Mutating a minibinder against a bacterial HPt domain-containing protein

The target was a bacterial HPt domain-containing protein: MNELKYDIKKIVEFLGGGIDETIIASLIGIFVSSVNDEFPAFAEAVAADDRSAIHKIGHKLKGSSANLGFEYFRKLCEDLEQHARNDLDFDYKAAFEQLGTEKQSIEEWFDSVKADYGL

The starting minibinder was: YTFEKRLERAAAKGESLDEAIQDMKDEYTEVIERVEAGGEDGAELAKKLTEVKDSEVKQAEEFKAKNQ

A model of the two together, with the target as the first chain:
Amino acid sequence: MNELKYDIKKIVEFLGGGIDETIIASLIGIFVSSVNDEFPAFAEAVAADDRSAIHKIGHKLKGSSANLGFEYFRKLCEDLEQHARNDLDFDYKAAFEQLGTEKQSIEEWFDSVKADYGL
Amino acid sequence: YTFEKRLERAAAKGESLDEAIQDMKDEYTEVIERVEAGGEDGAELAKKLTEVKDSEVKQAEEFKAKNQ
Repeated sequence: MNELKYDIKKIVEFLGGGIDETIIASLIGIFVSSVNDEFPAFAEAVAADDRSAIHKIGHKLKGSSANLGFEYFRKLCEDLEQHARNDLDFDYKAAFEQLGTEKQSIEEWFDSVKADYGL
Repeated sequence: YTFEKRLERAAAKGESLDEAIQDMKDEYTEVIERVEAGGEDGAELAKKLTEVKDSEVKQAEEFKAKNQ
């Protein structure tokens, strides 16, 4: 279906085209690994209402996801980052739960396609 | 793995493996530069992609040594 939420060809186009999909698949794998590495600390920051940590981790993951065009993931990170940066009351737990769901969606999609690229 | 078939095809056609490996490096370098330019955390992704490139180049050079 042309309505697939994730597509390596779209990410190639996002990065300007003319790129071997295998290199993009490697980059996605790096992104997924980076998110997994940061997620425990992000969860702890949300549970503790640690606005400084929420801001920093949110900013990092926003940047990483922006590089690959994972727009919904990026938007959720931006929401968490910006509210925490400005020390605003916000349902950080609900936003973080949505981010976790989106993380899982990306992981499941990537697991379904990564073997095609030798990963 | 990721470039093995490209190198096998180049070798089978009698094409320069040095050029094939340089093309591989150039393709990685372009993506690394685009990612690094994309923001603060682009630098970490670029660093890790460089490590992947170095590993792939090492395997490509080993393939070349066995086919010369």

All structures and binding effects described here were computed, not measured.

The first variant combined E to R at position 4 with L to Y at position 49, and predicted binding dropped sharply. E4, in helix 1, had made no steady contact, whereas L49, in helix 3, had rested against target I23 and I30. No reliable complex emerged. Tyrosine may have been too bulky or polar for that greasy patch, but neither mutation was tested separately.

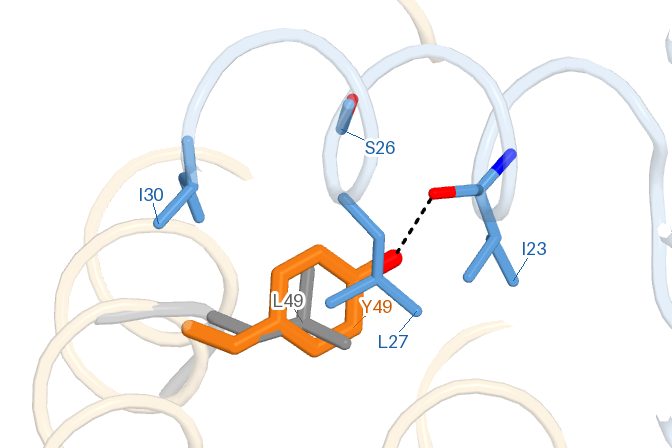
L to Y at position 49 near target I23, L27 and I30, with the old side chain gray, the new one orange and target residues blue. Dashes in these pictures mark polar contacts in a single prediction; a bond that most other predictions lack is treated as absent in the text.

With Y to D at position 28, the modelled interaction was strongly disfavoured. This helix 2 tyrosine had leaned on target I23, and the variant could not be placed with confidence. Aspartate probably removed hydrophobic cover while adding negative charge near target D20.

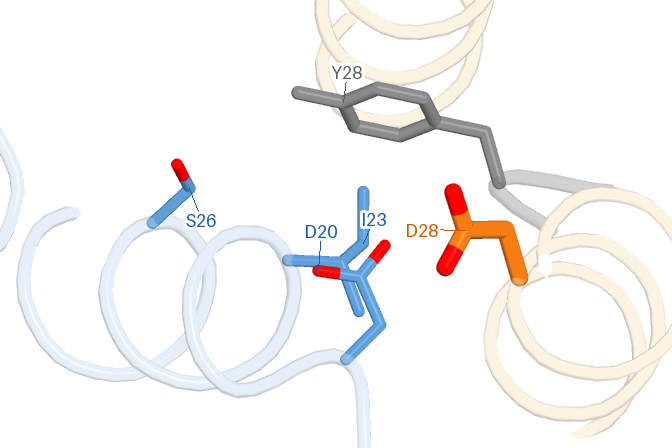
Y to D at position 28, with target D20, I23 and S26.

D to E at position 41 seemed to leave predicted affinity intact. In helix 3, glutamate kept aspartate's contacts with target K60 and G63 and added a hydrogen bond to H59. That brought no clear benefit, so the starting design remained the incumbent.

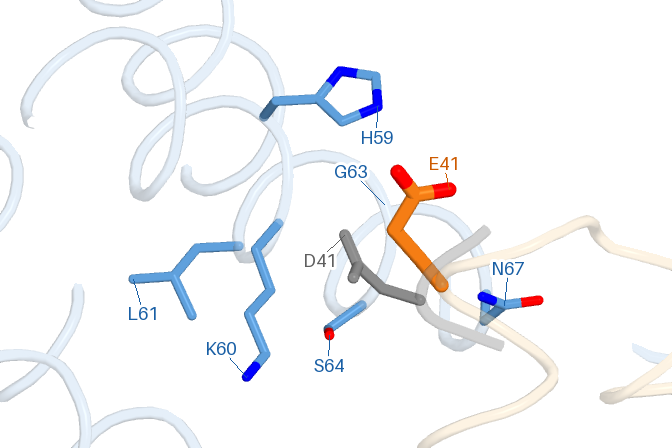
D to E at position 41, with target H59, K60 and G63.

Carrying D to Q at position 41 and L to F at position 49, the binder was badly impaired in predicted binding. D41 had touched target K60 and G63, and L49 target I23 and I30, but the new contacts could not be modelled reliably. A second setback with an aromatic at 49 suggested limited room there, without isolating the cause.

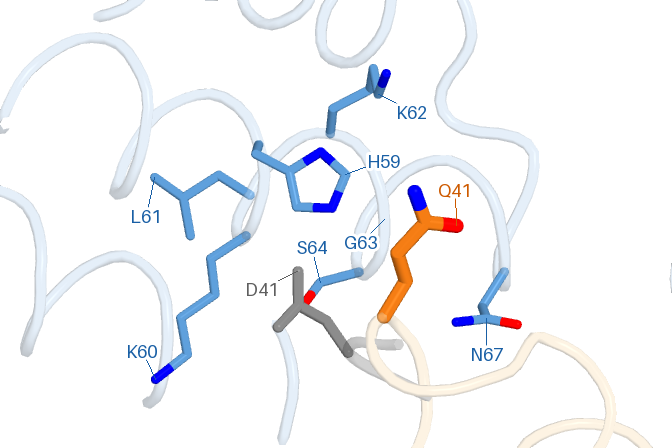
D to Q at position 41, overlaid on the earlier pose near target H59, K60 and G63.

Taken alone, D to S at position 41 was predicted to bind more tightly than the incumbent. Serine stayed against target K60 and G63 and gained a hydrogen bond to the K60 backbone, which a short hydroxyl side chain may have been well placed to reach. This variant became the incumbent.

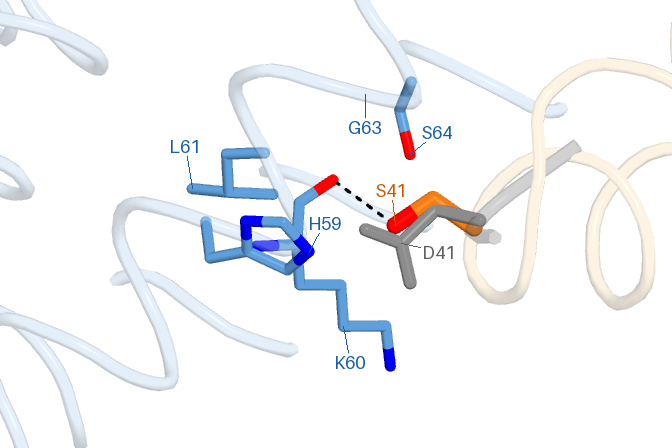
D to S at position 41, with target K60 and G63.

Computed binding rose with G to Q at position 42. Glycine had only grazed target N67. Glutamine reached from helix 3 to lie against target G63 and S64, hydrogen bonding to the K60 and S64 backbones and the S64 and N67 side chains. Its amide, both donor and acceptor, apparently suited this polar patch. Binder E27, E30 and V35 also gained contacts with target D20, I19 and N67, respectively. Q42 was carried forward with S41.

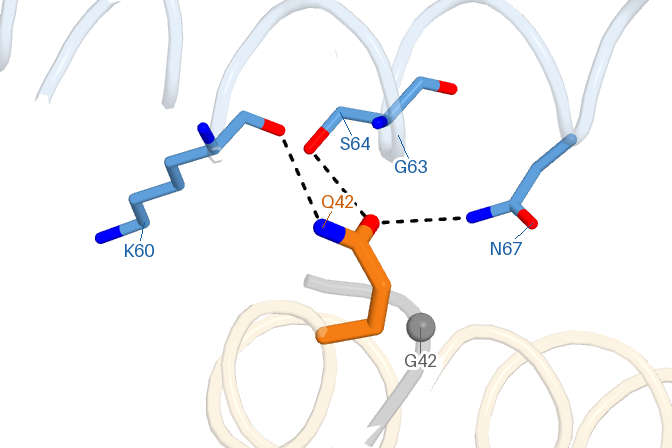
G to Q at position 42, with target K60, G63, S64 and N67.

Under E to I at position 27 plus Q to Y at position 42, the predicted interaction was heavily disfavoured. E27, in helix 2, had hydrogen bonded to the target D20 backbone, which an isoleucine side chain cannot do, and tyrosine was unlikely to reproduce glutamine's network. No dependable structure showed which mattered more.

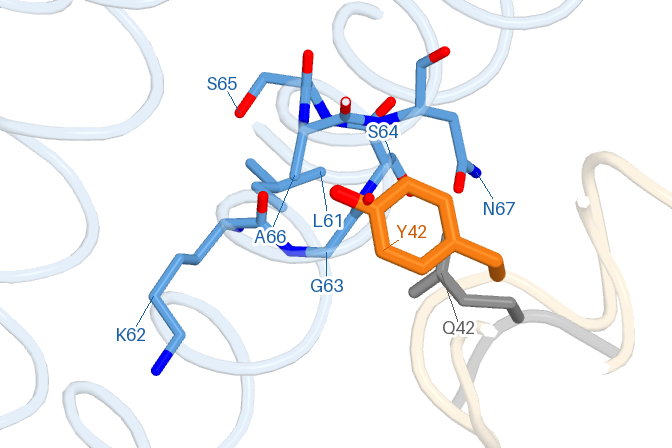
Q to Y at position 42, overlaid on the earlier pose near target G63, S64 and N67.

Q to T at position 42 appeared to diminish modelled affinity. Threonine touched target G63 and N67 but made none of glutamine's hydrogen bonds, and binder E30 and V35 lost their recent contacts. Polarity without reach was apparently insufficient.

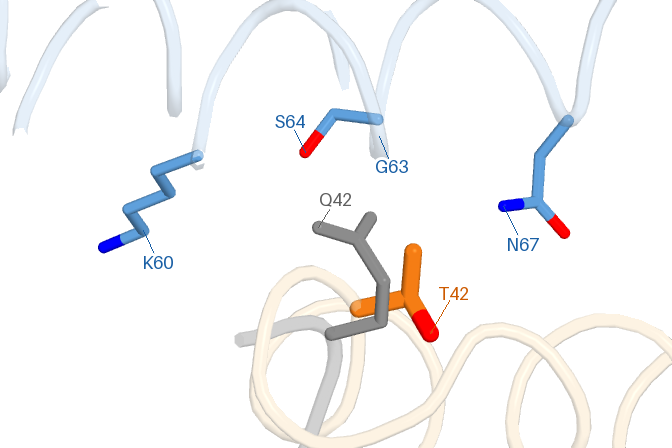
Q to T at position 42, with target K60, G63, S64 and N67.

With R to K at position 34, the binder fell behind the incumbent in predicted binding. Lysine kept the hydrogen bond from helix 2 to the target L15 backbone but lost arginine's packing against that residue, and binder E30 parted from target I19. Since charge was conserved, arginine's broader shape probably mattered.

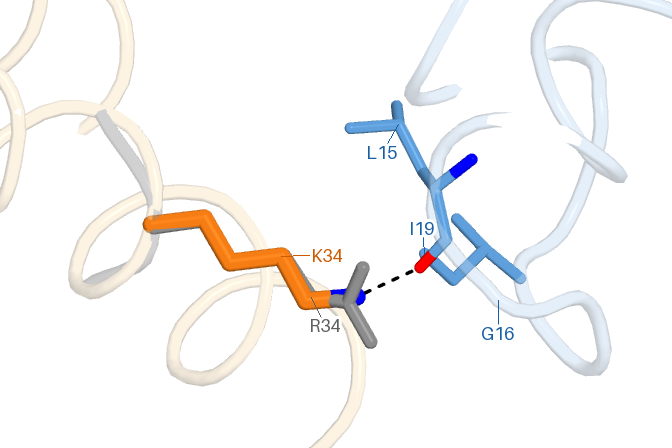
R to K at position 34, with target L15, G16 and I19.

Taken together, E to H at position 27 and R to I at position 34 were expected to make binding far weaker. The original residues had hydrogen bonded to the target backbone at D20 and L15. Both anchors may have gone, although the variant's placement was too uncertain to tell.

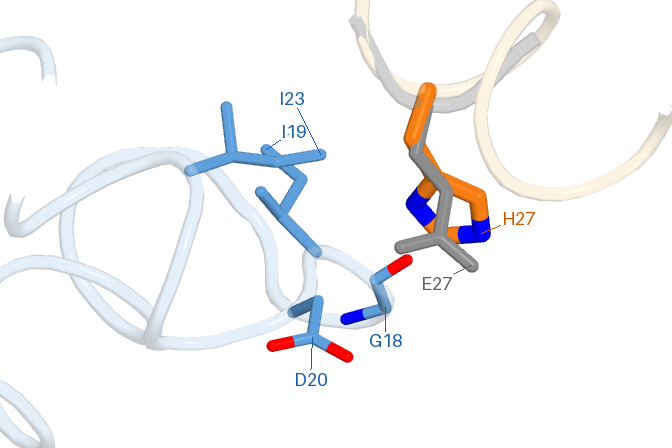
E to H at position 27, overlaid on the earlier pose near target I19, D20 and I23.

Given E to G at position 27, predicted binding fell steeply, with no convincing bound arrangement. Removing glutamate's charge from beside target D20 might have looked helpful, but it also removed the side chain bonding to that residue's backbone. Glycine may additionally have loosened helix 2.

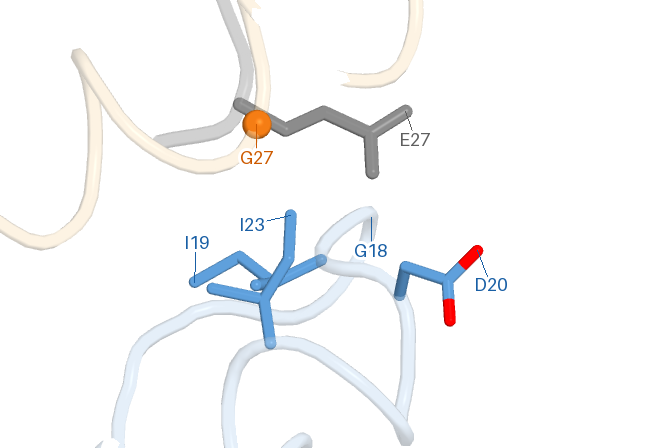
E to G at position 27, with target I19, D20 and I23.

With Y to W at position 1 and T to S at position 2, the computed interaction was favoured. At the start of helix 1, threonine had only brushed target T22 and Y117, whereas the smaller serine settled against T22. Neither aromatic at position 1 made a steady contact, and binder E30 lost touch with target I19. Both mutations entered the incumbent, their shares of the gain unresolved.

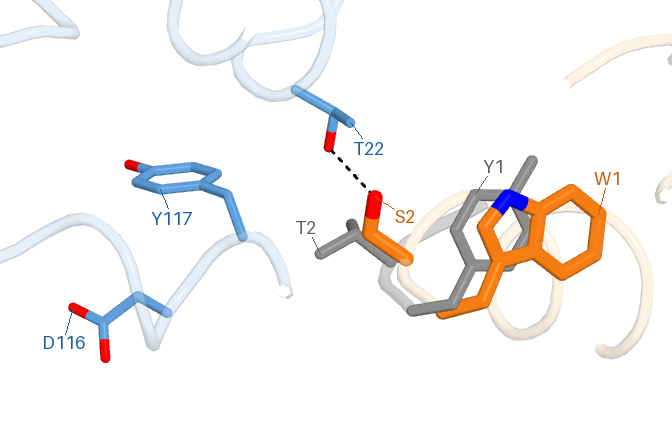
Y to W at position 1 and T to S at position 2, with target T22, D116 and Y117.

W to M at position 1 seemed to reduce predicted affinity. Methionine's backbone hydrogen bonded to target T22, but binder S2 no longer sat against that residue. Tryptophan may therefore have helped indirectly, by positioning the binder's N terminus.

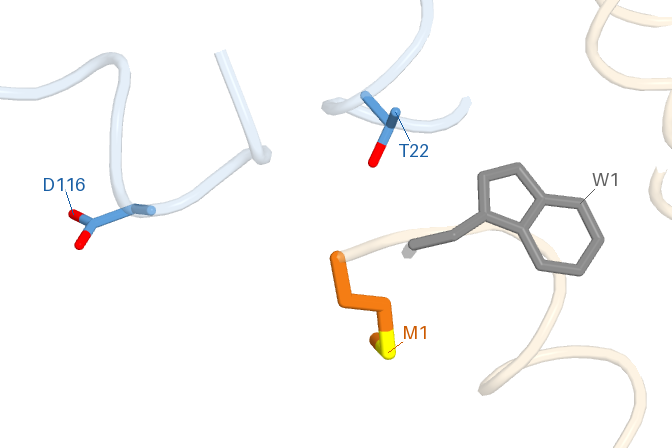
W to M at position 1 near target T22 and D116, with the old binder overlaid on the new pose.

Carrying S to Q at position 41, the binder was impaired in modelled binding. Both residues lay against target K60, so the contacts did not explain the difference.

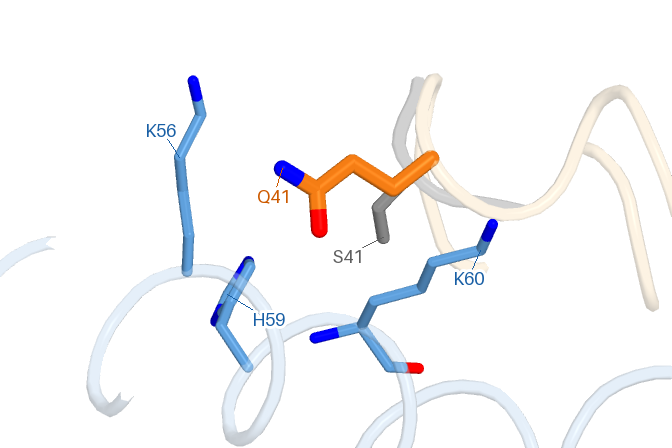
S to Q at position 41, with target K56, H59 and K60.

On its own, Y to L at position 28 was predicted to bind much less tightly than the incumbent. Tyrosine had covered target I23, and leucine gave no trustworthy complex. Hydrophobicity alone apparently could not replace the ring.

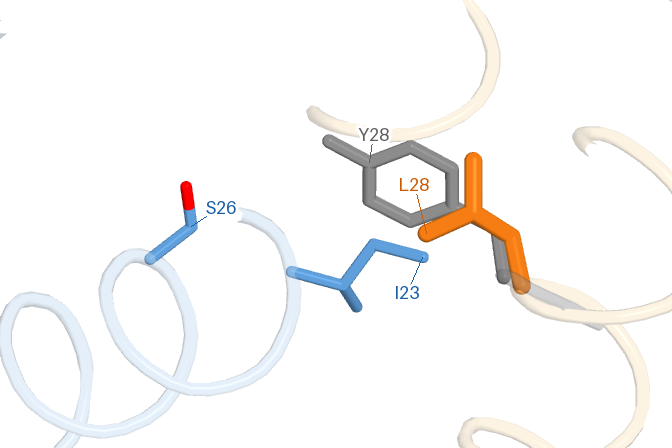
Y to L at position 28, with target I23 and S26.

Computed binding dropped greatly with F to L at position 3 and A to E at position 12, both in helix 1. Phenylalanine had spanned target D20, T22 and I23, while leucine merely skimmed T22, though binder R6 gained packing against D20. Position 12 had no steady contact either way. The lost ring was the likelier cause, but an effect of E12 on the fold could not be excluded.

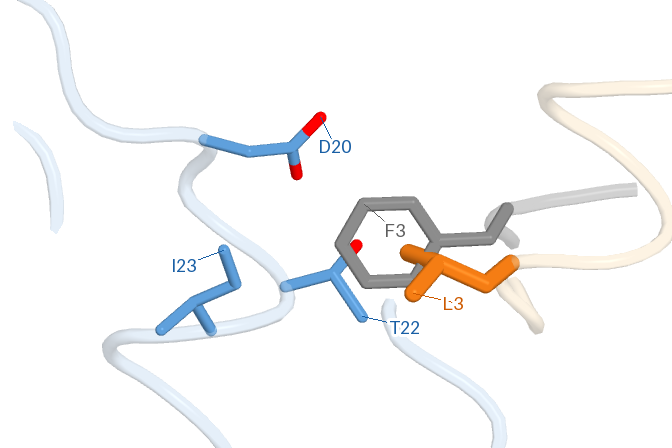
F to L at position 3, with target D20, T22 and I23.

Under Y to M at position 28, the predicted interaction was strongly disfavoured. No reliable model showed methionine taking over the contact with target I23. As with aspartate and leucine, tyrosine's broad, rigid surface was probably what was missing.

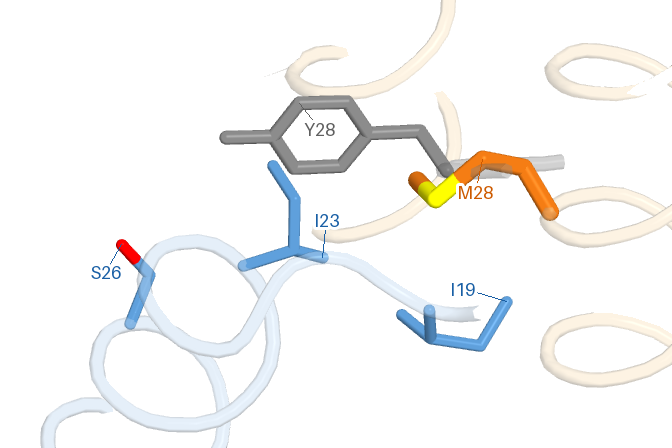
Y to M at position 28, with target I19, I23 and S26.

R to H at position 6 appeared to diminish computed affinity severely. Arginine had formed a salt bridge from helix 1 to target D20, whereas the shorter, mostly neutral histidine made no lasting contact. Binder S2 and F3 also came away from target T22, suggesting that the bridge had held this end of the helix in place.

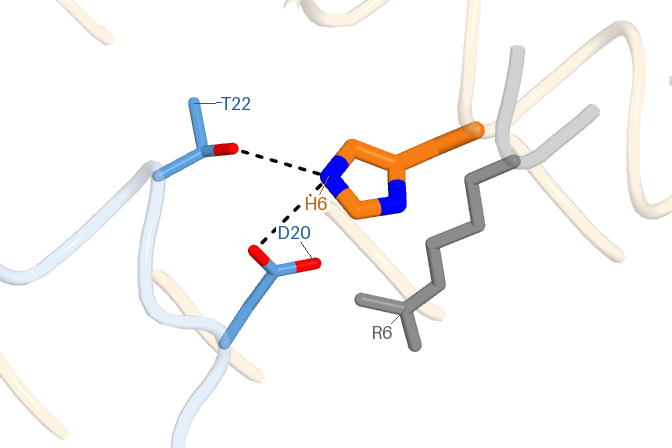
R to H at position 6, with target D20 and T22.

The best design overall carried W1, S2, S41 and Q42, had a confidently modelled interface, and was predicted to bind far better than the start: WSFEKRLERAAAKGESLDEAIQDMKDEYTEVIERVEAGGESQAELAKKLTEVKDSEVKQAEEFKAKNQ

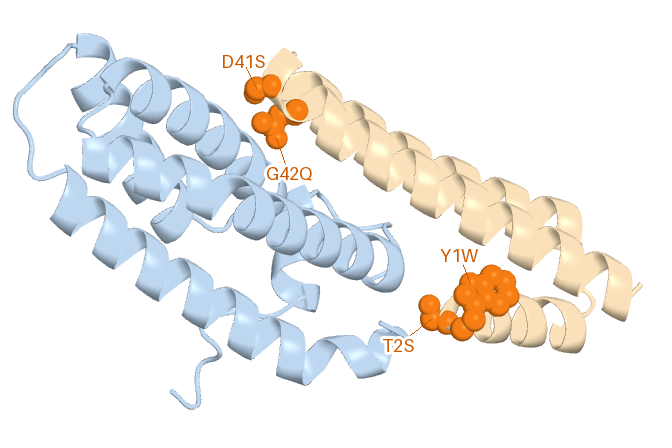
The final complex, with the target pale blue, the binder pale orange and side chains that differ from the start as orange spheres.

For this target, the predictions favoured a hydrophobic centre with polar anchors around it. Binder F3, Y28, V31, V35, L45, K48 and L49 covered target I19, I23, L27 and I30. Tyrosine was preferred at 28, and, on evidence from paired mutations only, phenylalanine at 3 and leucine at 49. The rest of that group went untested.

Around that centre, the models favoured binder arginines at 6 for target D20 and at 34 for target L15, glutamate at 27 for the target D20 backbone, serine at 41 beside target K60, and glutamine at 42 for target K60, S64 and N67. The binder's W1 and S2 pair suited the edge by target T22. The changes to avoid, by these predictions, were shortening the long polar anchors, replacing the interface rings with aliphatic or acidic side chains and, less certainly, putting aromatics at 42 or 49.